Edits to an antibody Fv directed at an ABM domain-containing protein

The target was an ABM domain-containing protein from Chloroflexota.

Target sequence: MIARIWRGILRVNVSEDYLRHLGESVIPAYRAAEGNQSIHILLDAQGEFVTILLLSFWESRAALEAFRDPHKLASEAATVYEVAAAEKAAGA

Starting Fv, numbered sequentially along each chain: VH: EVKLQESGPGLVAPSQSLSITCTVSGFSLTSYNVNWVRQPPGKGLEWLGMIQTGGTTYYNSALKSRLSISKDNSKSQVFLKMNSLQTDDTARYYCARMPKSYNDGAISYWGQGTSVTVSS VL: DIELTQSPASLAVSLGQRATISCRASKSVEVGEFALLFWYQQKPGQPPKLLIYLGSNRASGVPDRFWGSGSGTDFTLNIHPVEEEDAATYYCQHISDTPYTFGAGTKLEIK

All structures and binding outcomes described here were computed, and none came from an assay.

The first mutant, carrying light-chain I95→F, matched its parent, the starting Fv, in predicted binding. The isoleucine in CDR-L3 only grazed target F49, and the larger phenylalanine made similarly faint contact with target R11 and F49. The ring apparently lay too near the edge of the interface to bury much surface, and the edit was not kept.

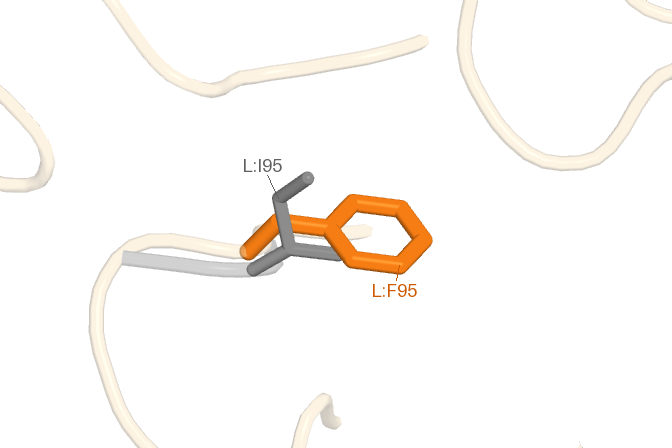
Light-chain I95→F, with the old side chain in gray and the new one in orange; target residues, blue in close-ups, are too distant to appear here. Dashes in these pictures mark polar contacts in a single prediction; the description keeps to bonds found in a majority of the models.

The predicted effect of light-chain V31→I and E33→Q, both in CDR-L1, was no change in binding. Isoleucine rested against target I9, Q46 and F49, as valine had. Glutamine gave up the glutamate's salt bridge to target R7 and retained only marginal contact with it. Either that bridge contributed little or the larger hydrophobic side chain offset its loss. The parent was retained.

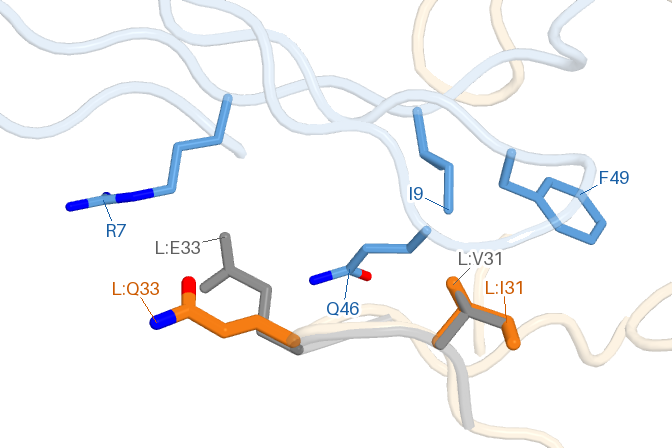
Light-chain V31→I and E33→Q with target R7, I9, Q46 and F49.

The mutant combining light-chain G32→L, L36→A and Y53→P fell far below the parent in predicted binding. In the parent's CDR-L1, the G32 backbone hydrogen-bonded to target Q46 and L36 lay against target I9 and F49, while framework Y53 had no consistent target contact. The mutant could not be placed reliably on the target. Crowding at the glycine, lost hydrophobic contact and distortion by proline were all possible causes, and the edits were discarded.

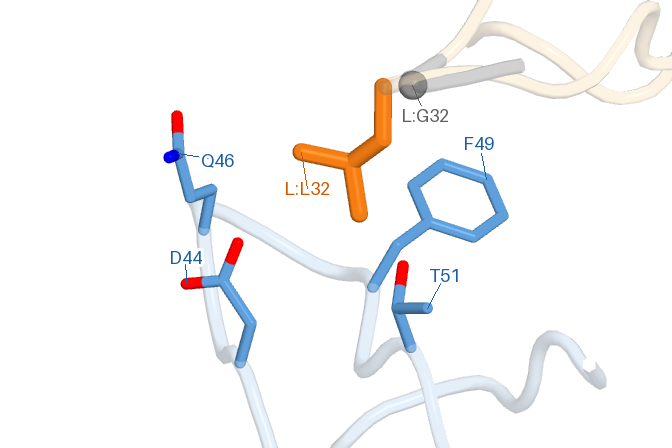
Light-chain G32→L with target D44, Q46, F49 and T51.

When heavy-chain N33→D and S101→N were made together with light-chain E30→I, predicted binding improved. In CDR-H3, S101 had contacted only target Y18, whereas asparagine lay against target W6, L10 and Y18 and hydrogen-bonded to the tyrosine. Nearby heavy-chain N103 lost contact with target G8. D33 in CDR-H1 preserved the hydrogen bond to target N13, and light-chain position 30 made no lasting contact in either form. The asparagine's longer reach was a plausible source of the gain, although this mutant did not separate the edits. All three were carried into the new parent.

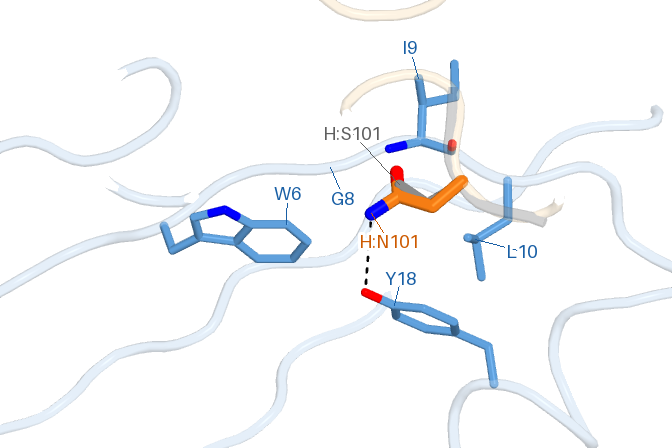
Heavy-chain S101→N with target W6, G8, I9, L10 and Y18.

The mutant with heavy-chain M98→D was predicted to outbind the parent. The methionine in CDR-H3 had not engaged the target consistently, but aspartate formed a salt bridge with target R11. Light-chain Y100 also settled against that arginine, and heavy-chain N101 gained a hydrogen bond to the target I9 backbone, while heavy-chain N103 lost contact with target W6. Giving the positively charged arginine an acidic partner probably accounted for the improvement, and this mutant became the parent.

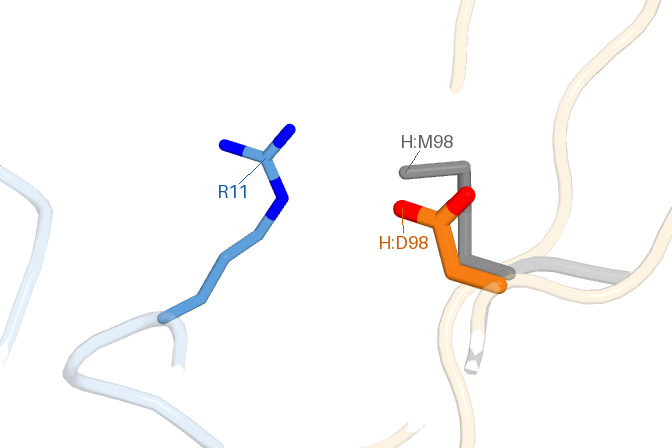
Heavy-chain M98→D with target R11.

For heavy-chain T56→N, the binding prediction was no change. Neither residue at this CDR-H2 position made sustained contact with the target, so exchanging one small polar side chain for another presumably had little to act on. The edit was not kept.

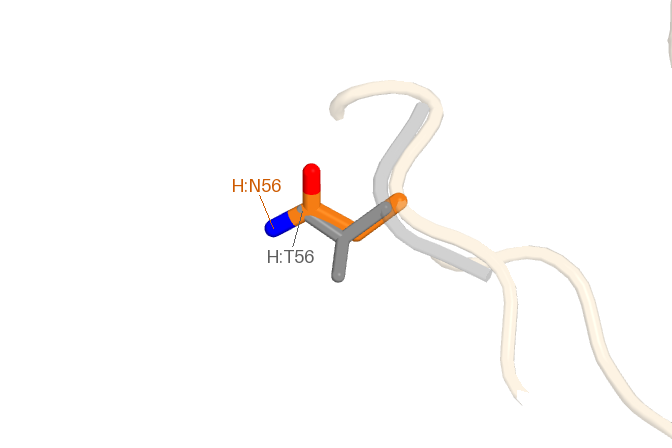
Heavy-chain T56→N, with no target residue near enough to be drawn.

Carrying light-chain S96→T, the Fv equalled the parent in modelled binding. Serine in CDR-L3 only brushed target F49, and the extra methyl group of threonine did not make that contact substantial. The parent stayed as it was.

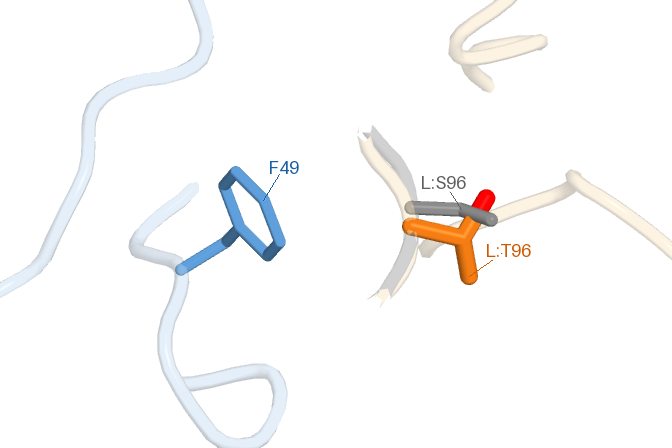
Light-chain S96→T with target F49.

When heavy-chain Q52→E was combined with light-chain A35→P and G55→A, predicted binding held. In CDR-H2, glutamate stayed against target N13 but traded the glutamine's hydrogen bond to it for a salt bridge with target R11. Heavy-chain D33 also paired with R11, while the arginine lost its salt bridge to heavy-chain D98, its hydrogen bond to heavy-chain Y102 and its packing with light-chain Y100. These gains and losses may have cancelled. The edited light-chain positions, in CDR-L1 and CDR-L2, had no regular target contact before or after, though they could have affected loop shape. The combination was not adopted.

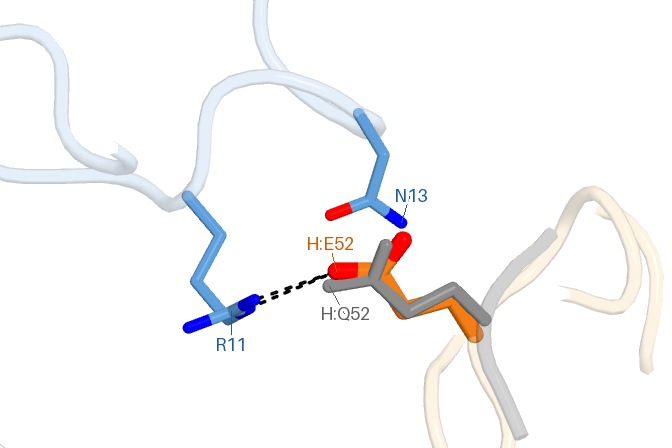
Heavy-chain Q52→E with target R11 and N13.

The mutant with heavy-chain D33→E and D104→W and light-chain F34→W was predicted to underperform the parent by a wide margin. In the parent, heavy-chain D33 hydrogen-bonded to target N13, D104 in CDR-H3 skimmed target Y18, L73 and A74, and F34 in CDR-L1 covered target R7, G8, I9 and T51. No dependable model of the mutant complex emerged. Every edit enlarged a side chain at or beside the interface, which suggested crowding without identifying the edit responsible. None was kept.

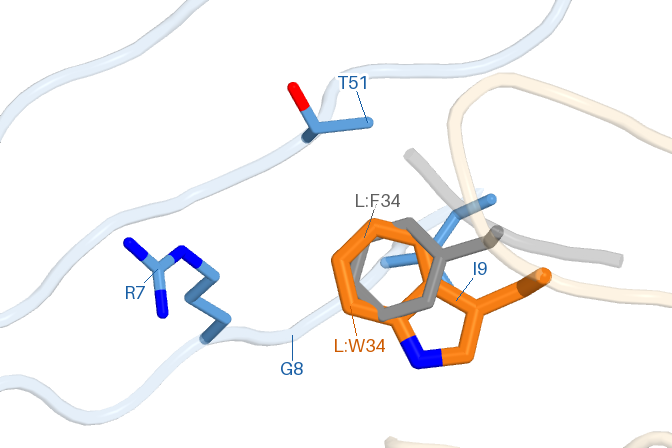
Light-chain F34→W with target R7, G8, I9 and T51.

The computed outcome for heavy-chain S31→R was no change in binding. Serine in CDR-H1 had made faint contact with target V14 and D17, and arginine formed a salt bridge with D17. Heavy-chain D33 also gained a salt bridge with target R11. Ion pairs at the rim of an interface often barely repay the cost of displacing water, which may explain the lack of benefit. The parent was retained.

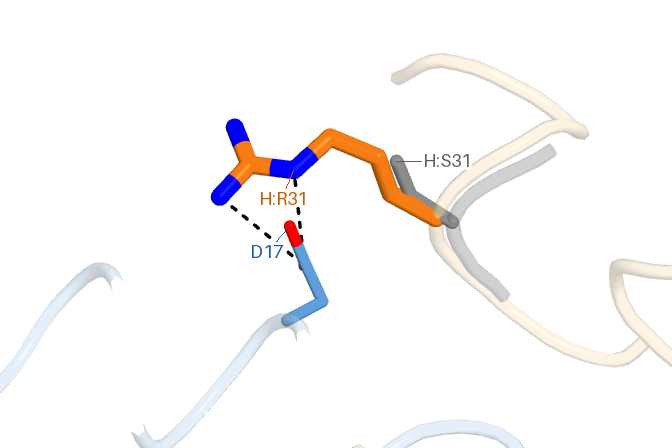
Heavy-chain S31→R with target D17.

The Fv bearing heavy-chain N101→K matched the parent in predicted binding. Lysine lay along target W6, L10 and Y18 but lacked the asparagine's hydrogen bonds to Y18 and the I9 backbone. Heavy-chain N103 took up bonding to that backbone and contacted target G8, the light-chain G32 backbone bonded to target Q46, and heavy-chain K100 lost contact with target Y18. The aliphatic stem of lysine, helped by these adjustments, appeared to be an adequate substitute. The edit was not carried forward.

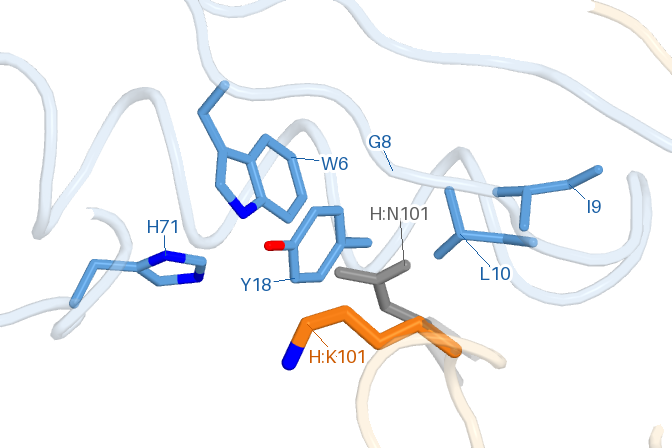
Heavy-chain N101→K with target W6, G8, I9, L10, Y18 and H71.

With heavy-chain Q52→E and A106→D, predicted binding improved. Glutamate again exchanged a hydrogen bond to target N13 for a salt bridge with target R11 while remaining against N13. As before, heavy-chain D33 joined it at R11, displacing the arginine's salt bridge with heavy-chain D98, hydrogen bond with heavy-chain Y102 and packing with light-chain Y100. Position 106 in CDR-H3 made no persistent target contact, and heavy-chain D104 came near the like-charged target E76. Because the same rearrangement at R11 had earlier accompanied a neutral outcome, the contacts alone did not explain the gain. A106→D may have helped indirectly, or the earlier light-chain edits may have masked a benefit of Q52→E. Both edits entered the parent.

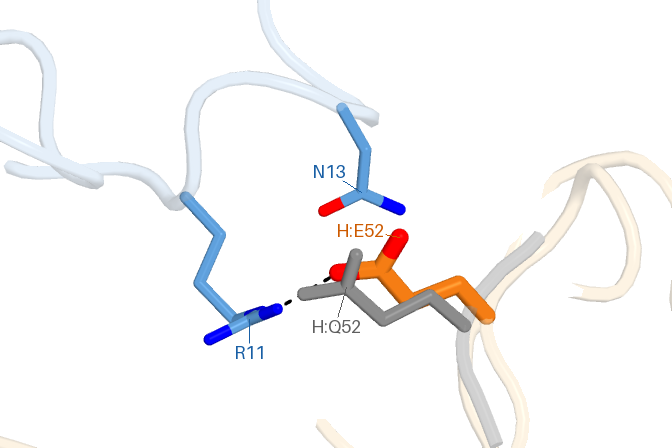
Heavy-chain Q52→E with target R11 and N13.

The mutant with light-chain G32→N was predicted to bind about as well as the parent. Glycine made only slight contact with target Q46 in this parent. Asparagine rested on Q46, made backbone hydrogen bonds with target R7 and Q46, and also bonded to target D44 and T51. Light-chain V31 lost its contact with Q46, and heavy-chain D104 moved away from target E76. The new hydrogen bonds may have largely replaced bonds to water, and the edit was not kept.

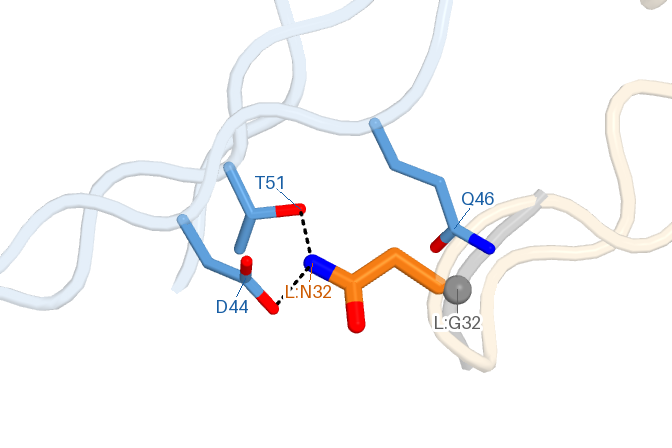
Light-chain G32→N with target D44, Q46 and T51.

The binding prediction for heavy-chain T53→V was no change. Threonine in CDR-H2 hydrogen-bonded to target N13, whereas the similarly shaped but nonpolar valine leaned on target V14. A polar contact seemed to have been exchanged for a hydrophobic one of comparable worth. Threonine was retained.

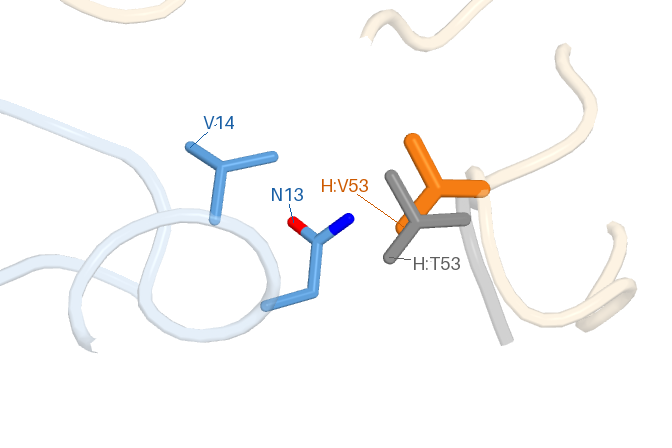
Heavy-chain T53→V with target N13 and V14.

The Fv carrying heavy-chain S31→N, N103→D and D106→S greatly underperformed the parent in modelled binding. N103 in CDR-H3 had hydrogen-bonded to the target R7 backbone and rested against target A77, while aspartate made only glancing contacts with target R7, G8, I9, A74 and A77. Heavy-chain position 31 still grazed target V14, position 106 remained uninvolved, and D104 no longer approached target E76. Aspartate lacks the amide that lets asparagine donate hydrogen bonds to a backbone, making N103→D a plausible cause, but removal of D106 could also have mattered. The edits were discarded.

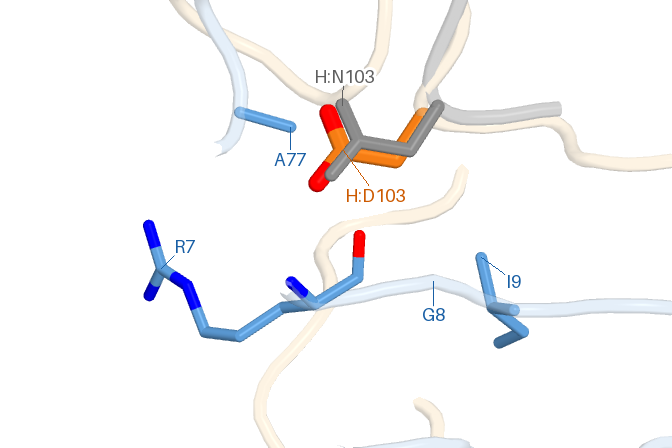
Heavy-chain N103→D with target R7, G8, I9 and A77.

When heavy-chain N101→S restored the starting residue, predicted binding worsened sharply. Serine kept contact with target Y18 but reached neither W6 nor L10, and it lost the hydrogen bond to the I9 backbone. Heavy-chain N103 picked up that bond and contact with target G8, while heavy-chain K100 left target V14 and heavy-chain D104 drew away from target E76. Lysine at position 101 had also lacked the backbone bond without penalty, albeit in an earlier parent, so reaching W6 and L10 was probably the more important feature. Asparagine was retained.

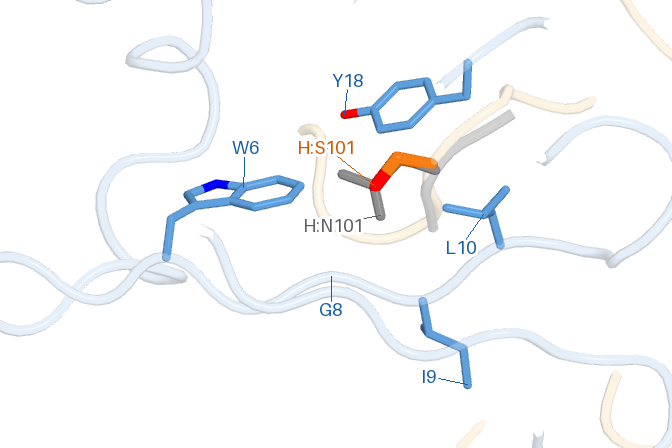
Heavy-chain N101→S with target W6, G8, I9, L10 and Y18.

The mutant with heavy-chain D33→S and N103→K and light-chain L36→Y was predicted to bind far worse than the parent. The edits removed an acidic partner of target R11 and N13, replaced the amide bonded to the target R7 backbone with a long cation, and put a bulky ring where leucine had fitted against target I9 and F49. The mutant's position on the target was too uncertain to assign new contacts. Any of these changes could have contributed, and none was kept.

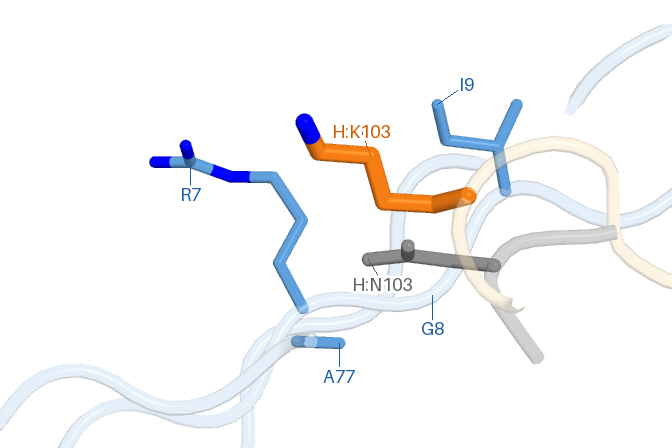
Heavy-chain N103→K with target R7, G8, I9 and A77.

The predicted result of heavy-chain E52→R and N101→S was a large loss of binding. Arginine stayed against target N13 and formed a salt bridge with target E48, but it placed a positive charge beside target R11. R11 lost its salt bridge to heavy-chain D33 and its contact with heavy-chain M50, and heavy-chain Y102 gained a hydrogen bond to R11 while leaving target F49. Serine again reached only target Y18, with heavy-chain N103 engaging target G8 and I9. Charge repulsion was plausibly unfavorable, but N101→S alone had produced a large loss, so the cost of E52→R was unresolved. The parent was kept.

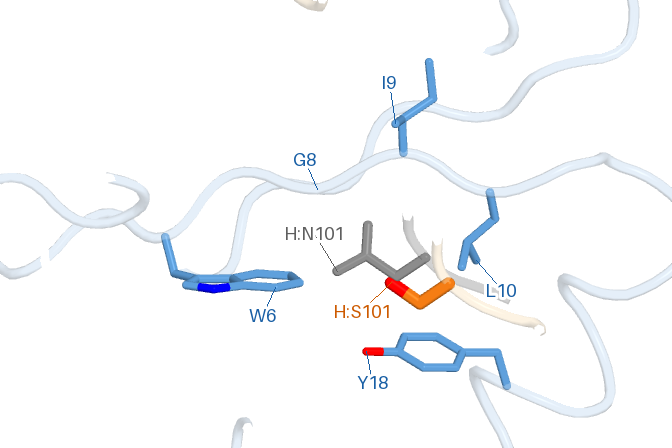
Heavy-chain N101→S with target W6, G8, I9, L10 and Y18.

The best design overall carried heavy-chain N33→D, Q52→E, M98→D, S101→N and A106→D, together with light-chain E30→I. It was predicted to bind far better than the starting Fv, and its interface was modelled with confidence.

Final Fv: VH: EVKLQESGPGLVAPSQSLSITCTVSGFSLTSYDVNWVRQPPGKGLEWLGMIETGGTTYYNSALKSRLSISKDNSKSQVFLKMNSLQTDDTARYYCARDPKNYNDGDISYWGQGTSVTVSS VL: DIELTQSPASLAVSLGQRATISCRASKSVIVGEFALLFWYQQKPGQPPKLLIYLGSNRASGVPDRFWGSGSGTDFTLNIHPVEEEDAATYYCQHISDTPYTFGAGTKLEIK

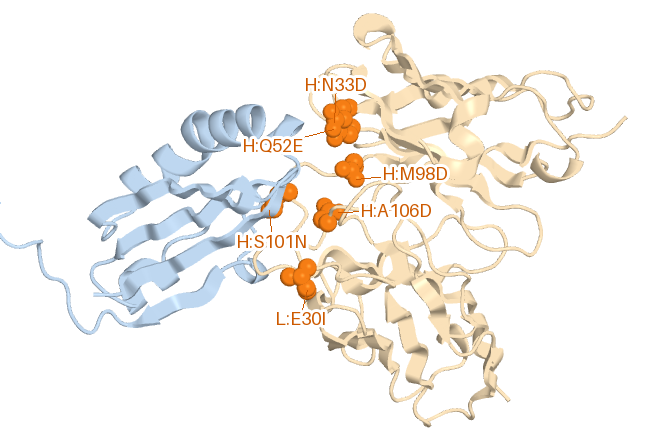
The final complex, with the target in pale blue, the Fv in pale orange and the side chains that differ from the start as orange spheres.

The predictions favored a binder that laid CDR-H3 along the target strand from W6 to R11. Heavy-chain position 101 needed enough length to reach target W6 and L10 as well as Y18, which asparagine and lysine provided and serine did not. Heavy-chain Y102 paired backbone to backbone with target I9, and the neutral amide of heavy-chain N103 bonded to the target R7 backbone. The predictions also favored acidic side chains around target R11. Heavy-chain D98 helped as a single edit, although heavy-chain D33 and E52 held the salt bridges in the final design. Nonpolar light-chain V31, F34 and L36 covered the patch around target I9 and F49, whereas added polar contacts from heavy-chain position 31 or light-chain position 32 brought no predicted benefit. The clearest thing to avoid was serine at heavy-chain position 101. On the weaker evidence of combined edits, the predictions also disfavored a charge at heavy-chain position 103, a cation beside target R11, and marked changes of size at light-chain F34 and L36.